How does a small protein grip a helical surface where greasy side chains lie among charged ones? It has to cover the nonpolar patches while leaving nearby charges with water or a partner. That is the problem posed by this target, an ArsR/SmtB family transcription factor from Eubacteriales.

Target sequence: MRLEPCGFIICKKERKGAGHYFGRALSINHQMNHQKEHHCPCDPKFVPAMADFFRVLGDPTRIRLIAILHEQETCVTELAERLRMTQSAVSHQLNILKAHKIVAQRRVGRQIFYSLPEQNIWPIIETGLSHLAEK

Starting minibinder, 87 residues: MSPLDIIKEMEKFVKKNKGKISAKEFKKYVRKLAKKSKDVDLILALWSAYYLYKKIYNNKKLSKKKRKKYYKIIKKKLKEAKKELKK

The predicted pose of the binder on its target:
């Protein structure tokens, strides 16, 4: 059994399925450095990355920020005013969202504007709103 | 436009147009009102009403009873939003 990346995949190609991928990969990845990017659902980082993504969305302030930005691109000053927060507090939340690529940033002169990317997570918010509205 | 005025306009729109316009046209009106709103909870309430309307529109084979139920829920959500705005 090879411990090289995807060594279990090679064993799977021999039709044994002997490489229980997640079991072996979890043993190797106990030293994970909080990397969140992966491309395959069988990747041992996939479920933790999904959990982290939903953890980021599971904040009332961040949901409200996303709702405002869904309507239009908005600067930090206006976001702070609408949420009745300091600009520093709003910027902190926006940095979290930006780090997870949920929002996009654009500088215009001395102002910084935020928006939802063209392909964005609003369908997830829509599903939540639809579910809660049916109650 | 005040938050209360916005919700009243949405209530009128739902009452007048339930079942008579496309989900796309309903969405355009919701977006128009949402852009005028500075209250984020009102924005979410408006979108919630749209998503319920979209469900009714997308499933035109729903029973008459279920259609009435969904429209009743839309009205209820708007009344709840209006009550919160008056606080």
């Amino acid at each position: 059994m090879r411990l090289e990346p995807c060594g279990f995949i090679i064993c799977k190609k021999e039709r044994k399925g002997a490489g229980h991928y997640f079991g072996r990969a979890l043993s190797i990845n106990h030293q994970m450095n909080h990397q969140k990017e992966h491309h395959c659902p069988c990747d041992p980082k996939f479920v933790p990355a999904m959990a982290d993504f939903f953890r980021v969305l599971g904040d009332p302030t961040r949901i409200r920020l996303i709702a405002i930005l869904h309507e239009q691109e908005t600067c930090v000053t206006e976001l702070a005013e609408r949420l009745r927060m300091t600009q520093s507090a709003v910027s902190h939340q926006l940095n979290i969202l930006k780090a997870h690529k949920i929002v996009a940033q654009r500088r215009v002169g001395r102002q910084i504007f935020y928006s939802l990317p063209e392909q964005n997570i609003w369908p997830i918010i829509e599903t939540g709103l639809s579910h809660l509205a049916e109650k | 436009m005040s938050p209360l005025d916005i919700i009243k306009e949405m209530e009128k729109f739902v009452k007048k147009n339930k079942g008579k316009i496309s989900a796309k046209e309903f969405k355009k009106y919701v977006r128009k009102l949402a852009k005028k709103s500075k209250d984020v909870d009102l924005i979410l309430a408006l979108w919630s009403a749209y998503y319920l309307y979209k469900k009714i529109y997308n499933n035109k084979k729903l029973s008459k009873k279920k259609r009435k139920k969904y429209y009743k829920i839309i009205k209820k959500k708007l009344k709840e939003a209006k009550k919160e705005l008056k606080k």

All structures and outcomes here are computed predictions, not measurements. Each step makes one or more swaps in the binder and is compared with the parent sequence, the best design so far.

## Step 1

Q: What is the call on K38R+Y51L+I73K: keep, cut or indifferent?

A: Keep; predicted binding improves greatly, and this becomes the parent sequence. The starting binder has no reliable placement on the target. Now its loop residue Arg38 forms a salt bridge with target Glu78 and a backbone hydrogen bond with Arg82, despite their like charges. Leu51, in helix 3, rests against target Glu126, Leu129 and Ser130, while Lys73, in helix 4, hydrogen-bonds to the backbone of target Glu134. The three swaps share the credit.

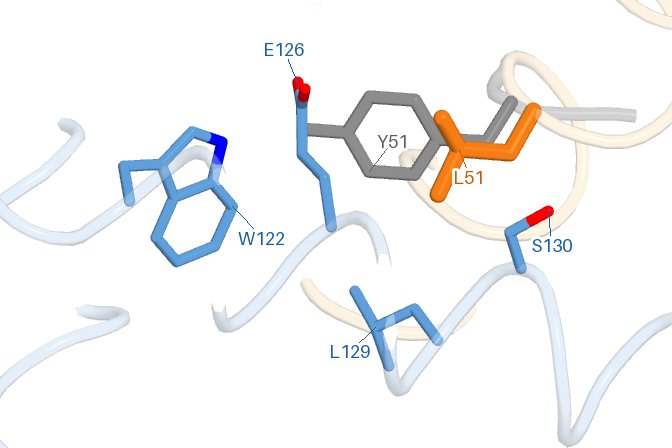
Y51L beside target Trp122, Glu126, Leu129 and Ser130, with the old side chain gray, the new one orange and target residues blue. The close-ups each come from a single predicted structure, whose polar contacts are dashed; some don't hold up in repeat predictions, and the text doesn't count them.

## Step 2

Q: Does L52F hurt predicted binding?

A: Yes, it hurts. In helix 3, Leu52 touches target Ala133 and Glu134, whereas Phe52 keeps only Ala133. Binder Lys73 and Lys77 also lose contacts there, suggesting that the bulky ring displaces its neighbors.

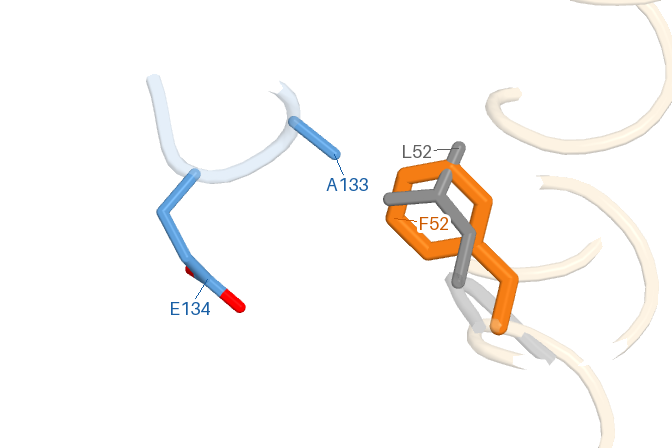
L52F with target Ala133 and Glu134.

## Step 3

Q: Should I expect V40I+D41E+K77N to boost binding?

A: No, expect a decline. Early in helix 3, Ile40 adds target Leu83 to valine's contacts with Arg64 and Ile68, but Glu41 loses aspartate's salt bridge to Arg64. Asn77 trades packing against target Ala133 for a hydrogen bond to its backbone. The lost bridge is one plausible cost.

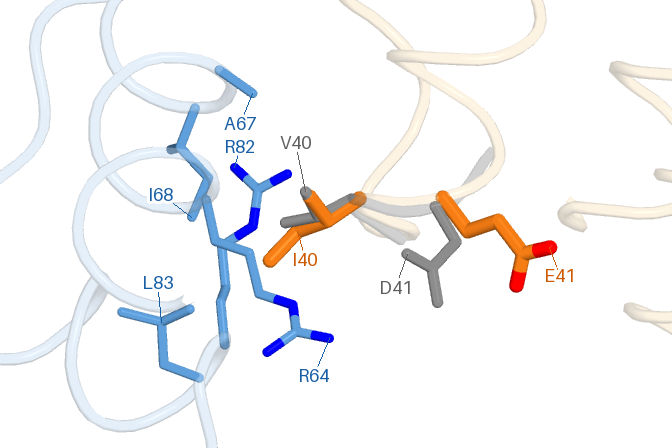
V40I+D41E near target Arg64, Ile68 and Leu83.

## Step 4

Q: Keep, cut or indifferent on R38E+V40M+K77V?

A: Cut; predicted binding worsens sharply, and the binder no longer docks convincingly. Glu38 puts a negative charge where arginine paired with target Glu78, and Met40 needs more room than valine beside target Arg64 and Ile68. Either could be responsible, as could replacing Lys77 next to target Ala133.

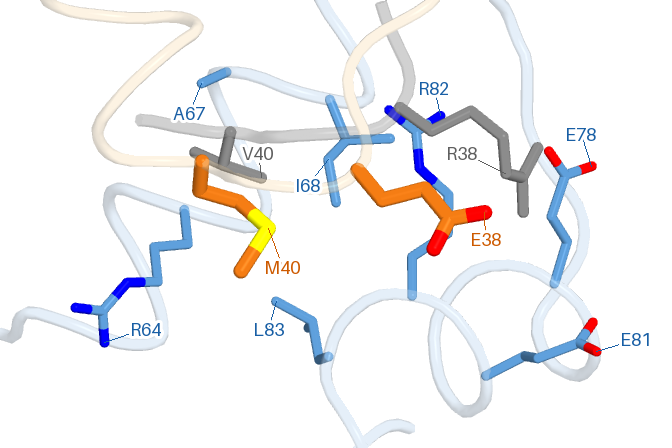
R38E+V40M near target Arg64, Ile68, Glu78 and Arg82.

## Step 5

Q: Does K35R+S48A weaken modelled binding?

A: No, it helps, and both swaps enter the parent sequence. In helix 2, Lys35 only grazes target Glu71, whereas Arg35 lies against it and hydrogen-bonds to its backbone. Ala48, like the serine before it, hardly meets the target. Arginine's new bond is the likelier explanation, though it is not tested alone.

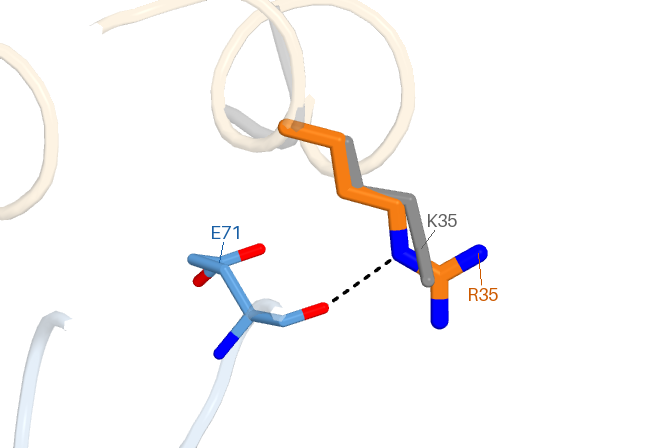
K35R with target Glu71.

## Step 6

Q: Is I43T+L44I likely to boost binding?

A: No, a decline is predicted. Both helix 3 positions keep their partners: target Glu71 for residue 43, and Ala67 and Leu129 for residue 44. The contacts leave the decline unexplained.

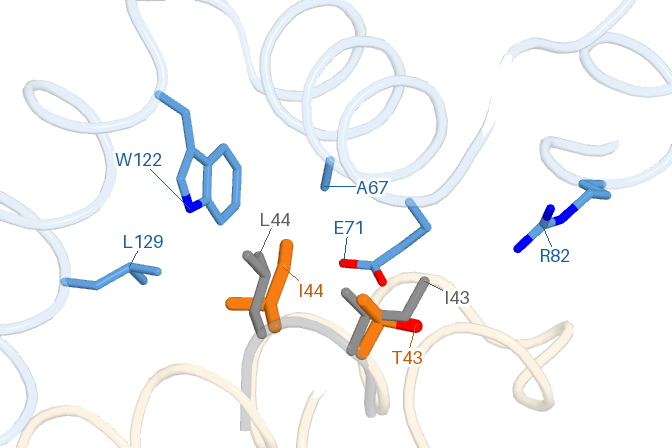
I43T+L44I near target Ala67, Glu71 and Leu129.

## Step 7

Q: What is the verdict on R38E+D41E?

A: Cut; predicted binding worsens. Glu38 gives up the salt bridge to target Glu78 and only brushes Arg82, while binder Leu44 loses target Ala67. This time Glu41 preserves the bridge to target Arg64, so suspicion falls mainly on the charge reversal at 38.

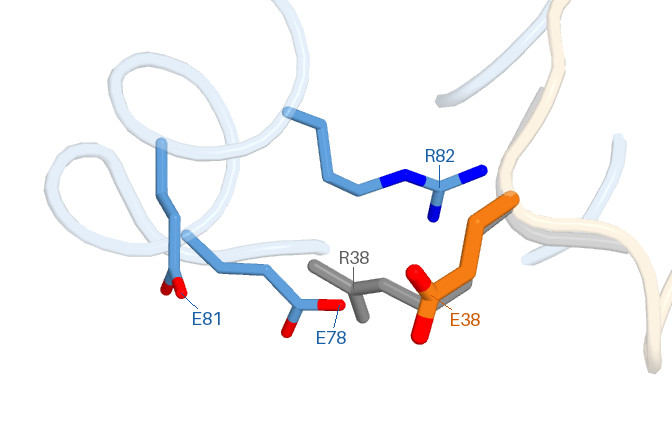
R38E near target Glu78, Glu81 and Arg82.

## Step 8

Q: Does V40L harm predicted binding?

A: Yes, severely, leaving no dependable docked arrangement. Val40 sits against target Arg64 and Ile68, and leucine probably reaches too far for that space. Shape seems to matter too, since the equally large isoleucine still docks in step 3.

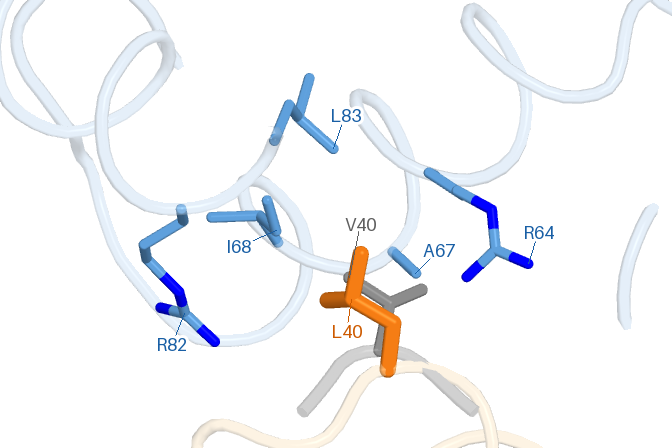
V40L near target Arg64, Ala67, Ile68 and Leu83.

## Step 9

Q: Should I expect stronger binding from R31Y+A48T+L51R?

A: No, expect a steep decline. Tyr31, in helix 2, gains contact with target His70 and Glu71, Thr48 meets Leu129, and Arg51 forms a salt bridge to Glu126. However, position 51 lets go of target Leu129, and binder Leu52 loses Glu134. The new contacts may be poor compensation for leucine's nonpolar fit.

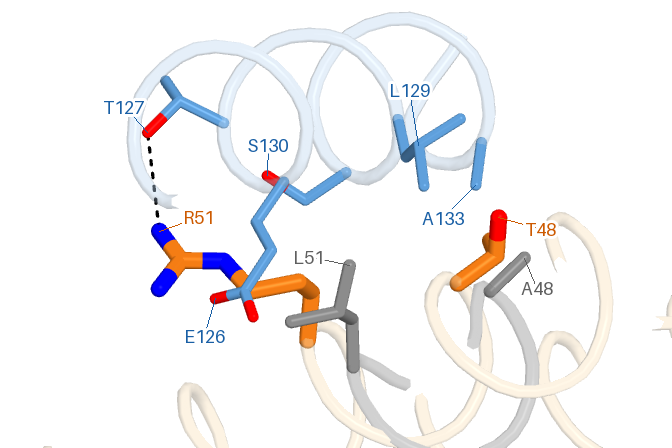
A48T+L51R near target Glu126, Leu129, Ser130 and Ala133.

## Step 10

Q: Is R31T+L52N+K55R a keep, a cut or indifferent?

A: Cut; modelled binding falls a long way. Position 31 stays marginal, but polar Asn52 loses most of leucine's contact with target Ala133 and Glu134. Further along helix 3, Arg55 exchanges lysine's salt bridge to target Glu134 for hydrogen bonds to Ser130. Both losses could loosen this end of the interface.

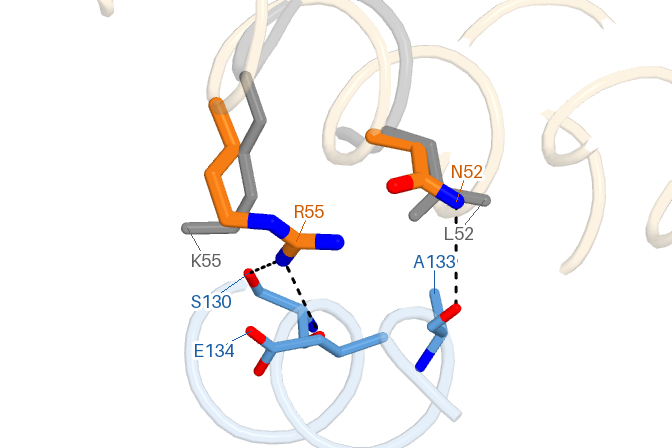
L52N+K55R near target Ser130, Ala133 and Glu134.

## Step 11

Q: Does R35K+L51Y hurt binding in the prediction?

A: Yes, badly. Lys35 loses arginine's hydrogen bond to the backbone of target Glu71. Tyr51 keeps leucine's partners and adds a hydrogen bond to target Trp122, while binder Lys54 gains a salt bridge to Glu126. The loss at 35 may contribute, but the contacts hardly account for so large a drop.

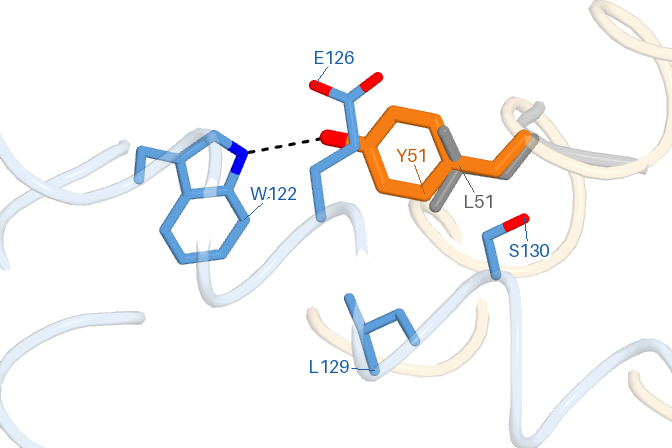
L51Y near target Trp122, Glu126, Leu129 and Ser130.

## Step 12

Q: Should I expect V40A to boost binding?

A: Yes, a large boost is predicted, and Ala40 joins the parent sequence. Alanine still touches target Arg64 and Ile68, and binder Ile43 now reaches Ala67 and Ile68, although binder Ser37 loses a backbone hydrogen bond to Arg82. The smaller side chain probably lets helix 3 settle closer, consistent with the trouble leucine causes here.

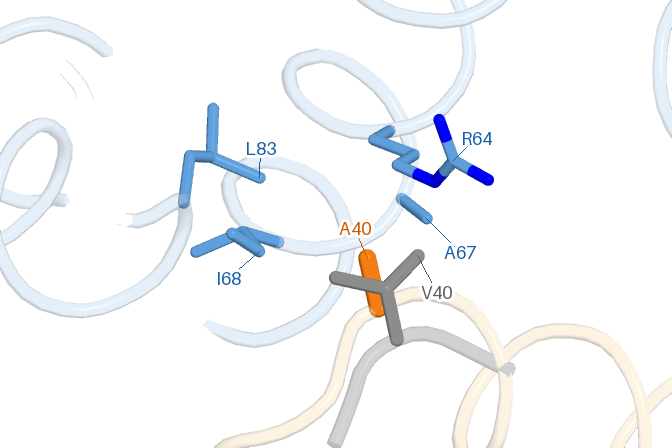
V40A near target Arg64, Ala67, Ile68 and Leu83.

## Step 13

Q: What is the call on I43K?

A: Cut; predicted binding worsens. Ile43 covers target Ala67, Ile68 and Glu71. Lysine loses Ala67 and brings its positive charge near target Arg82, so poorer packing and repulsion are both plausible causes.

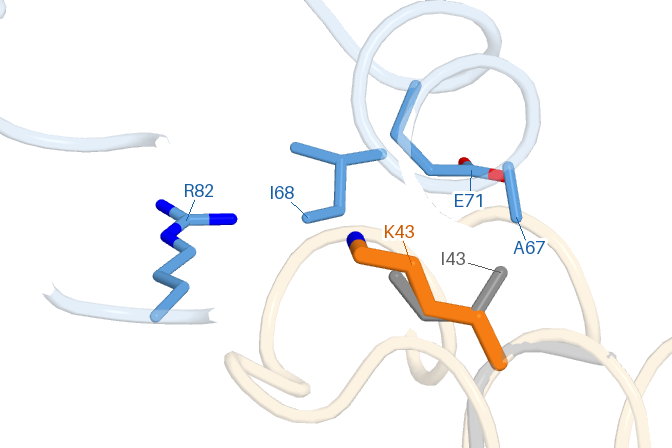
I43K near target Ala67, Ile68, Glu71 and Arg82.

## Step 14

Q: Does I43V+L44A+Y70W damage predicted binding?

A: Yes, considerably. Val43 no longer reaches target Ile68, and Ala44 loses Ala67 while scarcely meeting Leu129. In helix 4, Trp70 retains tyrosine's contact with target Glu134. Shrinking two neighboring side chains probably leaves the nonpolar center underfilled.

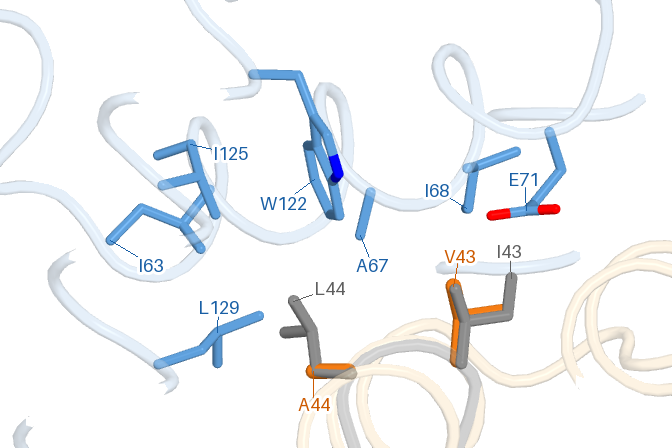
I43V+L44A near target Ala67, Ile68, Glu71 and Leu129.

## Step 15

Q: Should R35K+R38E+Y70H be expected to improve binding?

A: No, expect a decline. Lys35 keeps the hydrogen bond to target Glu71 this time, but Glu38 again forfeits the bridge to Glu78. The binder's His70 also fails to hold tyrosine's contact with target Glu134. Either loss could matter.

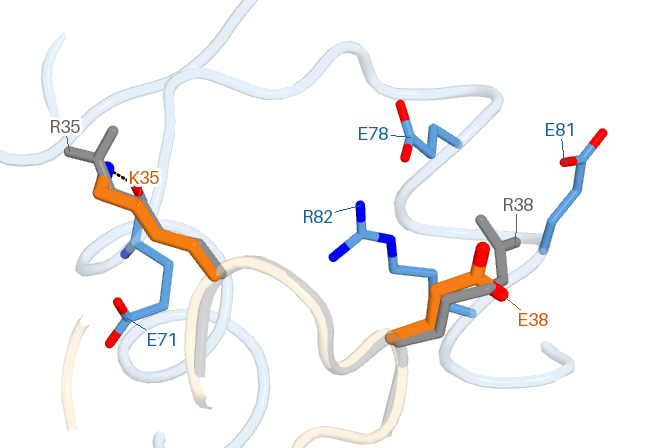
R35K+R38E near target Glu71, Glu78 and Arg82.

## Step 16

Q: Keep, cut or indifferent on W47Y+L51Y?

A: Cut; modelled binding worsens. In the middle of helix 3, Tyr47 reproduces tryptophan's contacts with target His70, Glu71 and Trp122, and Tyr51 again adds a hydrogen bond to Trp122. No lost contact explains the result, though the smaller ring at 47 may cover less surface.

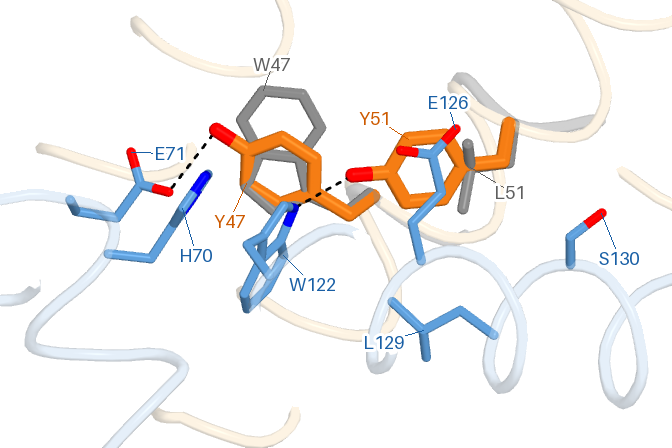
W47Y+L51Y near target His70, Glu71, Trp122 and Leu129.

## Step 17

Q: Does A40V+I43H+Y70R hurt predicted binding?

A: Yes, it hurts. Val40 restores bulk beside target Arg64 and Ile68, His43 replaces isoleucine's packing with a hydrogen bond to Glu71, and Arg70 loses target Glu134. Binder Trp47 shifts from target His70 and Glu71 toward Glu126, suggesting that helix 3 sits differently.

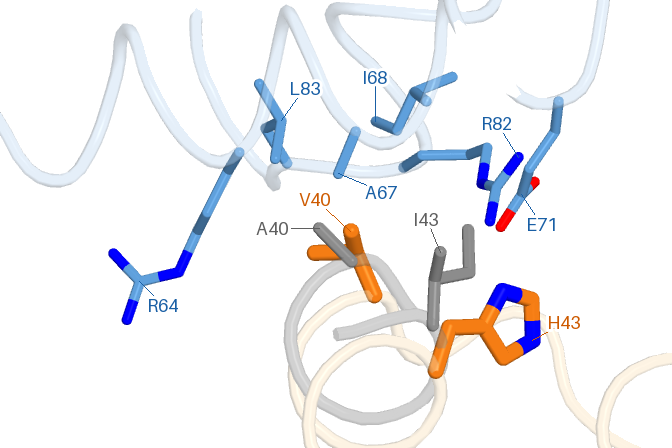
A40V+I43H near target Arg64, Ala67, Ile68 and Glu71.

## What the target wants

The best design comes from step 12 and carries K35R+K38R+V40A+S48A+Y51L+I73K. Its predicted binding is far better than the start's, with a confidently modelled interface.

Final sequence: MSPLDIIKEMEKFVKKNKGKISAKEFKKYVRKLARKSRDADLILALWAAYLLYKKIYNNKKLSKKKRKKYYKKIKKKLKEAKKELKK

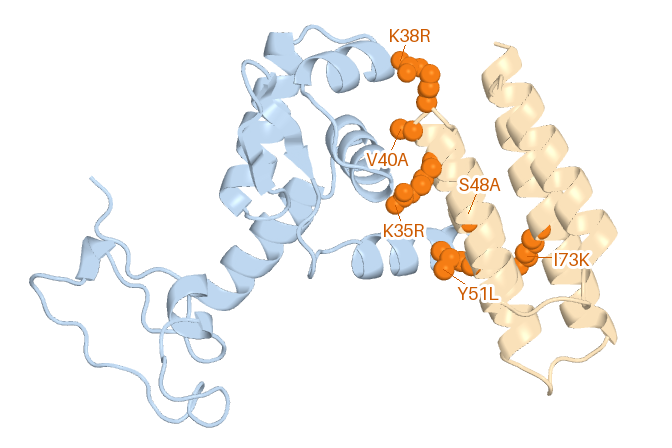
The final complex, with the target pale blue, the binder pale orange and side chains that differ from the start as orange spheres.

The predictions favor a closely fitted, mostly nonpolar face on binder helix 3. Position 40 does best as a small alanine against target Arg64 and Ile68. Ile43 and Leu44 supply the bulk to cover target Ala67, Ile68 and Leu129, and Trp47 spans His70, Glu71 and Trp122. Leucines at 51 and 52 continue the strip over target Leu129 and Ala133.

Around that strip, the favored design pairs binder Arg38 with target Glu78, Asp41 with Arg64, and Lys55 with Glu134. Binder Arg35 and Lys73 bond to the target backbone at Glu71 and Glu134, and Tyr70 rests against Glu134. These preferences are less certain, because none is tested alone.

The clearest things to avoid are leucine at 40, lysine at 43 and phenylalanine at 52. Combined swaps also argue against glutamate at 38, smaller side chains at 43 and 44, and trading nonpolar packing for extra hydrogen bonds or salt bridges.